Substitutions in a nanobody against a RelE/StbE toxin

The target is a bacterial RelE/StbE replicon stabilization toxin.

Target sequence: MTWTVEWDDRARRELRQLDQQVQRDVLKYFSGRIATGKDPRSFGKPLQHELQGLWRYRIGNYRAICHIDNDHLVVLVVAIGHRRQVYQ

Starting nanobody, numbered sequentially like the target: QVQLVETGGGLVQPGGSLRLSCTASGFTFSDNAMTWYRQAPGKQRELVAVILSTSGRTNYTDSVRGRFTISRDNTKNMVYLQMNSLKPEDTAVYYCNVVDGGSWGQGTQVTVSS

The predicted pose of the binder on its target:
Amino acid sequence: MTWTVEWDDRARRELRQLDQQVQRDVLKYFSGRIATGKDPRSFGKPLQHELQGLWRYRIGNYRAICHIDNDHLVVLVVAIGHRRQVYQ
Amino acid sequence: QVQLVETGGGLVQPGGSLRLSCTASGFTFSDNAMTWYRQAPGKQRELVAVILSTSGRTNYTDSVRGRFTISRDNTKNMVYLQMNSLKPEDTAVYYCNVVDGGSWGQGTQVTVSS
Repeated sequence: MTWTVEWDDRARRELRQLDQQVQRDVLKYFSGRIATGKDPRSFGKPLQHELQGLWRYRIGNYRAICHIDNDHLVVLVVAIGHRRQVYQ
Repeated sequence: QVQLVETGGGLVQPGGSLRLSCTASGFTFSDNAMTWYRQAPGKQRELVAVILSTSGRTNYTDSVRGRFTISRDNTKNMVYLQMNSLKPEDTAVYYCNVVDGGSWGQGTQVTVSS
């Protein structure tokens, strides 16, 4: 069985708001690394606190927040956005 | 501000049922996946169930699969957790949340005891 990727409404809209090259990079990241390859947990980090049980994937300066359905081999992308940067 | 209010907890015997409700405000409810978490005494908070906004796809932690059902009503900004065949191991404070919510509600206590 091969892993697949599903995009929830928020994540789909957030993806469409990114620059076209970033959209391609994110889709290539998932298609090449998560959707067709090894266990997606090997390429992500588990989250803590209010997001415990979810996973983070870093694509350049962007982060995707996912739920992993191990029974159906589906990575469910629930949010994506630019990493927050704290200066000042 | 994201606000989450959980209700419906109580004391129930093993094998019994409860239905939890969560009222959510401060964000666009219909766009967001919603989750239920629980925290038993002395343990870390754990994910119980998730429901997506688009497909309505649900997923559950293994220990509750087949016994718990998450659902939502976007017209009321509510998410529910129907809990059947309750076991003592389900005893916990239950919380709902949303990605990037920033805070937790007070939770609702579920106690399963004979």

Every structure and binding outcome here comes from computation rather than experiment.

1. Q: The binder's Arg57, in CDR2, forms a salt bridge with target Glu6 and rests against Glu6 and Leu76. Does asparagine in place of Arg57 bring stronger predicted binding than the starting design has? A: No, predicted binding weakens, and arginine stays. No reliable bound structure emerges, but short, neutral asparagine presumably lacks the reach and charge to pair with the glutamate.

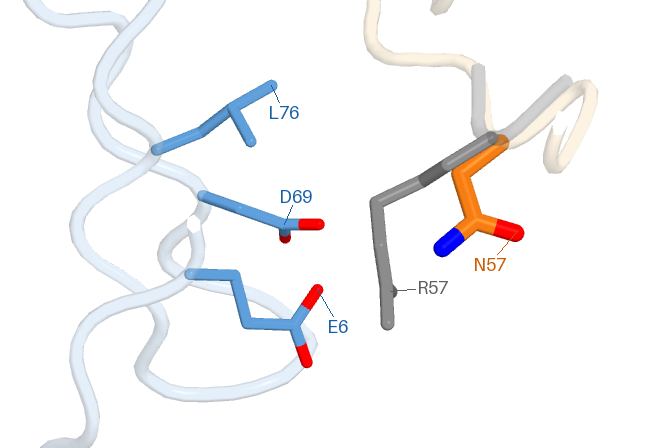
Asparagine (orange) in place of binder Arg57 (gray), with target Glu6, Asp69 and Leu76 (blue). In every panel, a dashed line is a polar contact in that particular model; the text goes by what most predictions agree on, which may be fewer bonds.

2. Q: With proline in place of the same Arg57, partner to target Glu6 and Leu76, does predicted binding go down? A: Yes, sharply, so the starting design stands. Again the binder cannot be placed with confidence. Proline removes the charge and also restricts the backbone, which may explain the heavier penalty.

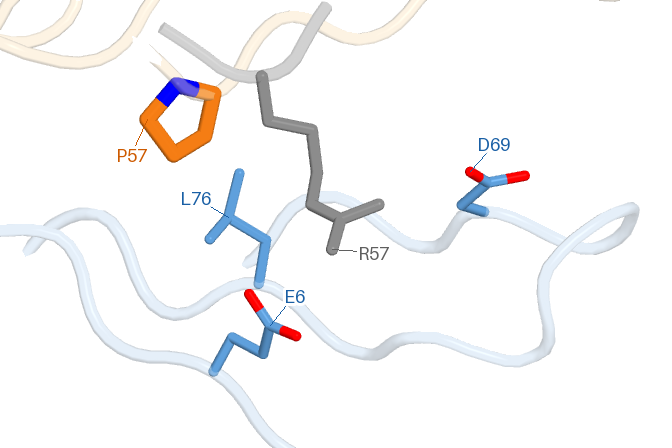
Proline in place of binder Arg57, with target Glu6, Asp69 and Leu76.

3. Q: The binder's Leu52, in CDR2, lies against target Asp8 and Leu76. Would alanine in place of Leu52 compromise the hold on the target? A: Unlikely; the hold is predicted to tighten, and this becomes the best design so far. Alanine only grazes those two residues. Binder Ser53 gains a hydrogen bond to the backbone of target Asp9, binder Arg57 shifts its packing from target Leu76 to Val74, and binder Leu47 loses touch with target His67. A smaller side chain may let the loop settle more comfortably beside the charged Asp8.

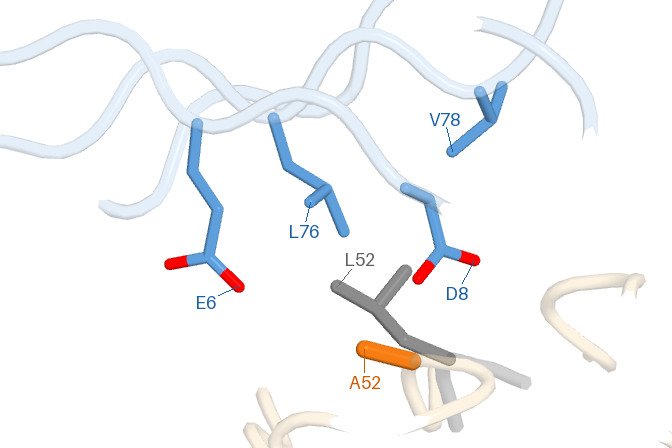
Alanine in place of binder Leu52, with target Glu6, Asp8, Leu76 and Val78.

4. Q: Next door, the binder's Ser53 hydrogen-bonds to target Asp8 and Asp9, including the backbone of Asp9, and sits snugly against that residue. Does asparagine in place of Ser53 hurt binding? A: Yes, it is predicted to hurt badly, and serine stays. Asparagine keeps a backbone bond to Asp8 and a bond to Asp9, but loses the side-chain bond to Asp8 and the bond to the Asp9 backbone. New bonds from binder Thr54 do not compensate. The larger amide probably fits poorly here.

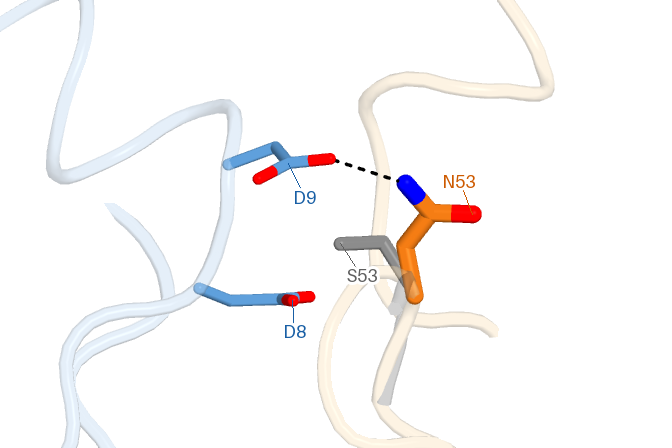
Asparagine in place of binder Ser53, with target Asp8 and Asp9.

5. Q: The binder's Asp100, in CDR3, forms a salt bridge with target Arg10. Tighter or looser binding with glycine in place of Asp100? A: Tighter, by prediction, and glycine is carried forward with Ala52. It makes no lasting contact with the target, and binder Asp31 stops leaning on target Arg13, so the contacts do not explain the gain. Perhaps the loop benefits from more flexibility or less negative charge.

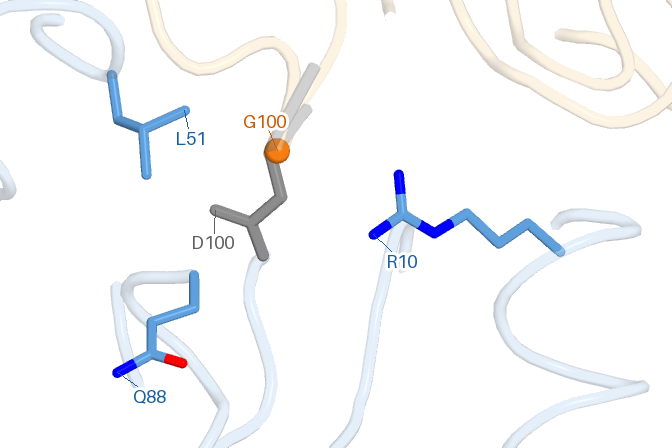
Glycine in place of binder Asp100, with target Arg10, Leu51 and Gln88.

6. Q: With Gly100 present, the binder's Ser53 bonds to target Asp8 and the backbone of Asp9. Would asparagine in place of Ser53 hurt how this version sticks? A: Yes, it is predicted to hurt a great deal, and is set aside. As before, asparagine bonds to Asp9 and holds Asp8 only through its backbone. The mismatch seems local, since the change in CDR3 does not relieve it.

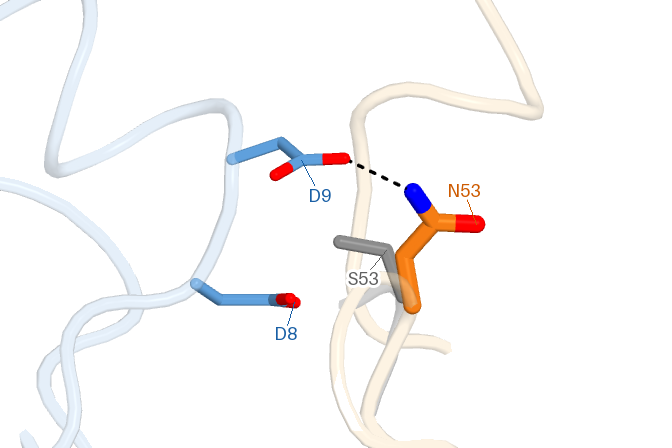
Asparagine in place of binder Ser53, with target Asp8 and Asp9.

7. Q: The binder's Ala33, in CDR1, makes a backbone hydrogen bond to target Asp8 and touches target Val78. Does serine in place of Ala33 bring stronger binding than that of the best design so far? A: No; predicted binding is about equal, and the variant is not adopted. Serine adds a second bond to Asp8 but gives up Val78, changes that may cancel. New contacts elsewhere, from binder Thr54, Arg57 and Asn59 to target Trp7, His72 and Asp69 respectively, bring no clear net benefit.

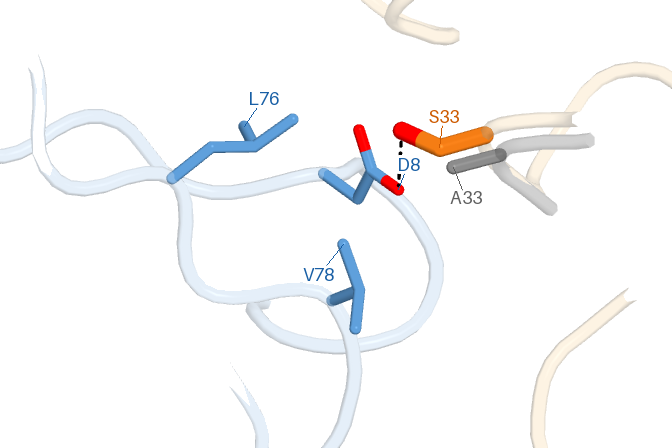
Serine in place of binder Ala33, with target Asp8, Leu76 and Val78.

8. Q: The binder's Ser30, in CDR1, just brushes target Asp9. With arginine in place of Ser30, does predicted binding go down? A: No, it stays roughly level, and serine is retained. Arginine also just brushes Asp9 and forms no salt bridge. An opposite charge at the edge of the interface apparently offers little unless it actually pairs.

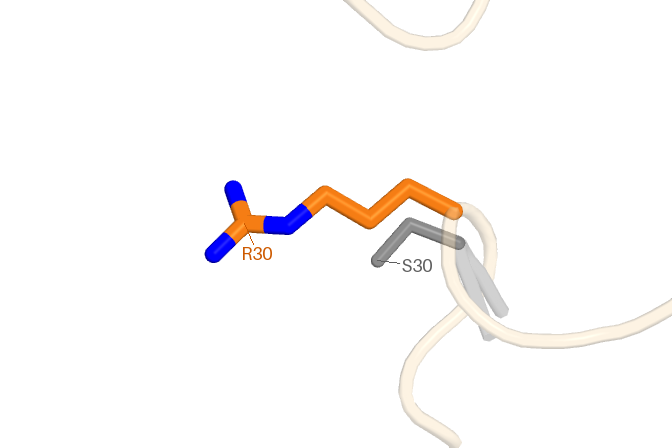
Arginine in place of binder Ser30, with no target residue close enough to draw.

9. Q: The binder's Ser53 still bonds to target Asp8 and the Asp9 backbone. Would alanine in place of Ser53 compromise the hold? A: Unlikely; the predicted hold is much the same, and the design keeps serine. Alanine preserves the backbone bond to Asp8 and nestles against Asp9, as binder Thr54 now does too. The hydroxyl thus looks dispensable, which suggests that asparagine's trouble is its size or shape.

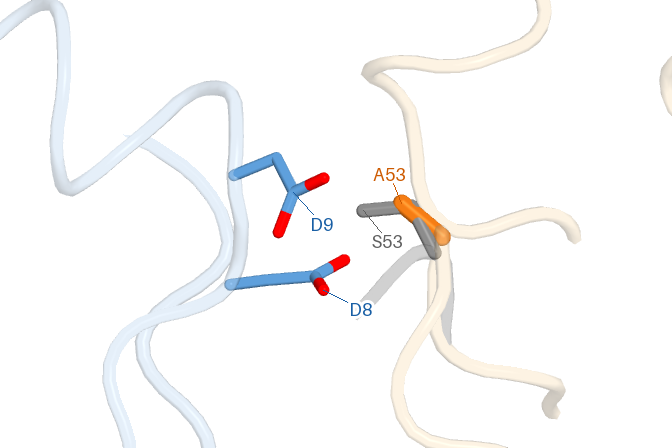
Alanine in place of binder Ser53, with target Asp8 and Asp9.

10. Q: The binder's Gly102, in CDR3, has no consistent contact with the target. Does leucine in place of Gly102 hurt binding? A: No, it is predicted to help, and it joins the best design so far. Leucine lies against target Glu50, Leu51 and Tyr87, probably covering nonpolar surface that glycine cannot reach. Binder Leu47 and Asn59 gain hydrogen bonds to target Gln52 and Asp69 respectively. Meanwhile Asn59 loses its bond to target His67, binder Val99 leaves target Leu51, and binder Ala33 leaves target Val78.

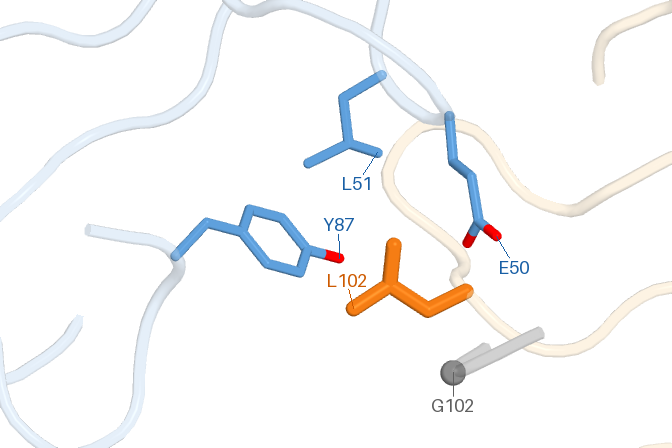
Leucine in place of binder Gly102, with target Glu50, Leu51 and Tyr87.

11. Q: The binder's Ala33 now makes only its backbone bond to target Asp8. Tighter or looser binding with serine in place of Ala33 this time? A: Tighter, the prediction says, and serine is kept. Its hydroxyl adds a bond to Asp8. Binder Asp31 and Ser55 gain backbone bonds to target Asp9 and Glu6 respectively, although binder Ser53 loses two hydrogen bonds. Only Leu102 separates this variant from the earlier, neutral attempt. With the Val78 contact already gone, serine may now gain its bond at less cost.

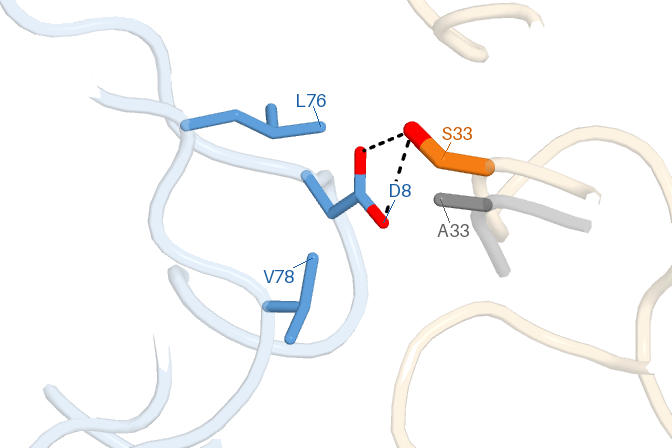
Serine in place of binder Ala33, with target Asp8, Leu76 and Val78.

12. Q: The binder's Thr58, in CDR2, makes only glancing contact with target Asp69 and His72. Does glycine in place of Thr58 bring stronger binding? A: No; predicted binding roughly matches the best design so far, which keeps threonine. Glycine skims the same two residues, so this side chain probably contributes little to the interface.

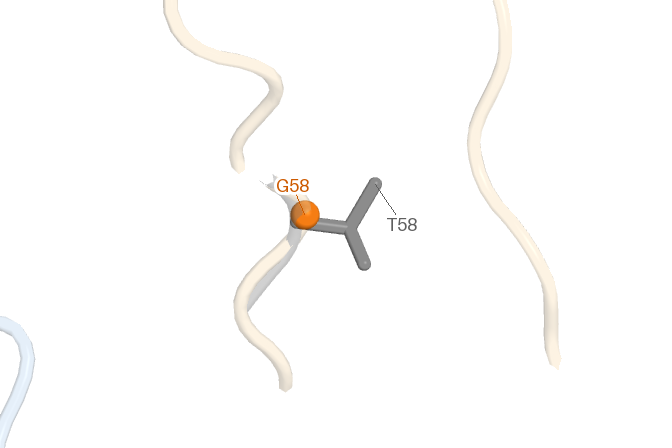
Glycine in place of binder Thr58, with no target residue near enough to show.

13. Q: The binder's Ser33 holds target Asp8 through both backbone and side chain. With arginine in place of Ser33, does predicted binding go down? A: Yes, steeply, and serine stays. There is no trustworthy model of this complex. Although a positive charge might seem to suit an aspartate, arginine is probably too bulky for a site that accommodates alanine and serine.

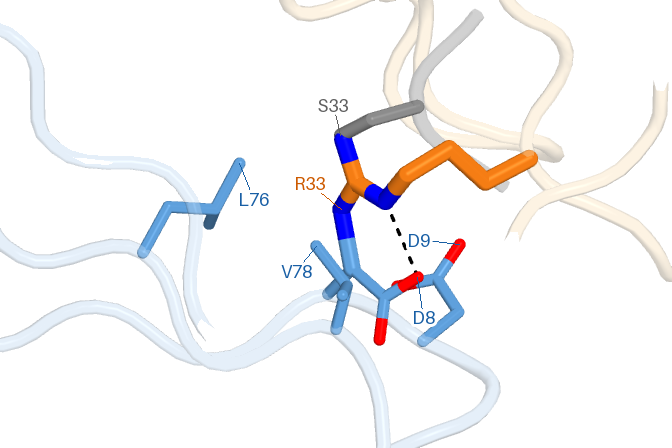
Arginine in place of binder Ser33, with target Asp8, Asp9, Leu76 and Val78.

14. Q: The binder's Arg57 now forms salt bridges with target Glu6 and Asp69 and lies along Asp69, His72 and Val74. Would valine in place of Arg57 compromise the hold? A: Yes, the predicted hold suffers severely, and arginine remains. The binder's placement becomes uncertain, as it does with asparagine and proline. All three lack arginine's length and positive charge, the likely common cause.

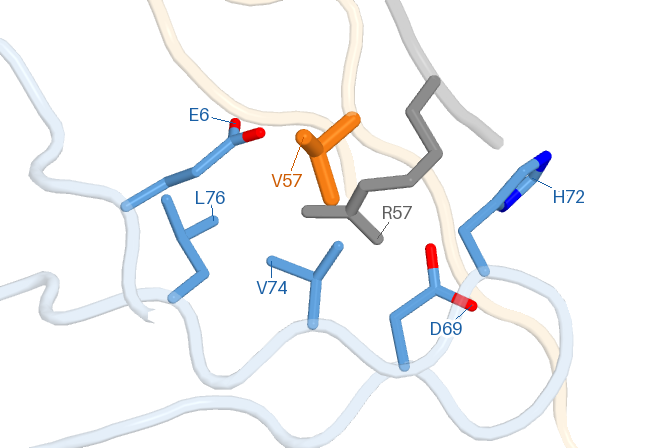
Valine in place of binder Arg57, with target Glu6, Asp69, His72, Val74 and Leu76.

15. Q: The binder's Gly101, in CDR3, scarcely reaches target Glu50 and Leu51. Does tyrosine in place of Gly101 hurt binding? A: Yes, predicted binding falls, and glycine stays. Tyrosine only grazes Leu51, while binder Asp31 and Ser55 lose their backbone bonds to target Asp9 and Glu6. The ring may shift the binder's seating without finding a useful surface of its own.

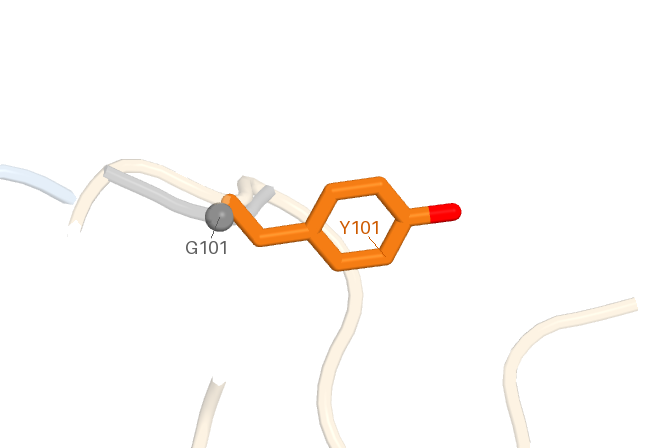
Tyrosine in place of binder Gly101, with no target residue close enough to draw.

16. Q: The binder's Ser55, in CDR2, hydrogen-bonds to target Glu6 through both backbone and hydroxyl. Would glycine in place of Ser55 hurt how the binder sticks? A: Yes, it is predicted to hurt greatly, and is not kept. Glycine has no stable contact with the target. Binder Asp31 and Asn32 also lose contacts with target Asp9 and Arg10 respectively, though binder Ser33 and Ser53 gain some. The hydroxyl probably anchors the loop on Glu6, but glycine's flexibility could also matter.

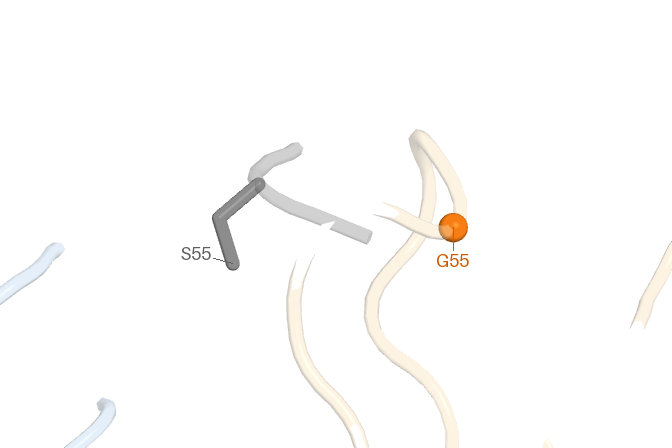
Glycine in place of binder Ser55, with the old binder laid onto the new pose and no target residue near enough to show.

17. Q: Does alanine in place of the binder's Ser55, with its two bonds to target Glu6, bring stronger binding than that of the best design so far? A: No, predicted binding is far weaker, and serine stays. Both bonds vanish, along with the same CDR1 contacts to target Asp9 and Arg10. Alanine is less flexible than glycine yet also fares badly, which points to the missing hydroxyl as the likely cause.

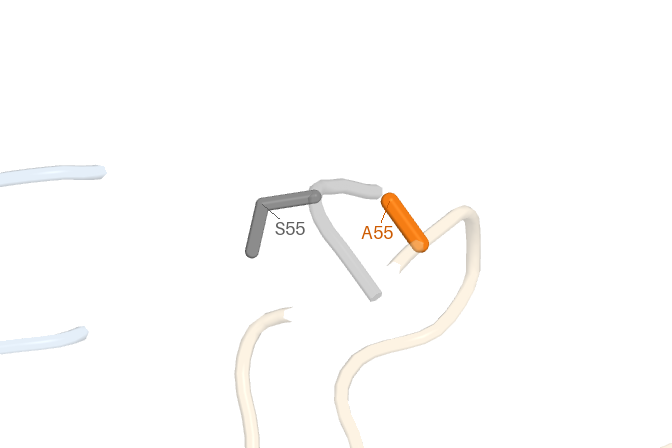
Alanine in place of binder Ser55, with the old binder laid onto the new pose and no target residue near enough to show.

The best design overall has serine in place of Ala33, alanine in place of Leu52, glycine in place of Asp100 and leucine in place of Gly102. It is predicted to bind far better than the starting design, and its interface is modelled with confidence.

Final sequence: QVQLVETGGGLVQPGGSLRLSCTASGFTFSDNSMTWYRQAPGKQRELVAVIASTSGRTNYTDSVRGRFTISRDNTKNMVYLQMNSLKPEDTAVYYCNVVGGLSWGQGTQVTVSS

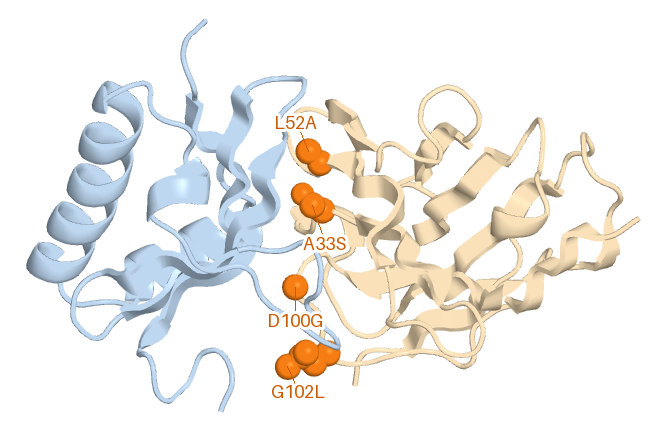
The whole final complex, with the target pale blue, the binder pale orange and the side chains that differ from the start as orange spheres.

So what does this target want from a binder? The predictions favor well-placed partners for its acidic residues, above all a long, positive arginine at binder position 57 for target Glu6 and Asp69, and a serine hydroxyl at 55 for Glu6. Around target Asp8 they favor small binder side chains: alanine at 52, serine or alanine at 53, and serine at 33 once Leu102 is present. In CDR3 they favor glycines at 100 and 101, followed by a nonpolar leucine at 102 against target Glu50 and Leu51.

Other modelled contacts go untested by substitution. These include salt bridges from binder Asp31 and Arg65 to target Arg13 and Asp71 respectively, and contacts from the binder's framework residues Tyr37, Leu47 and Trp104 to the target loop spanning Glu50 to Gly53.

The substitutions tried at binder positions 30 and 58 make little predicted difference. The predictions argue against a short, uncharged residue at 57, removal of the hydroxyl at 55, and added bulk such as arginine at 33, asparagine at 53 or tyrosine at 101.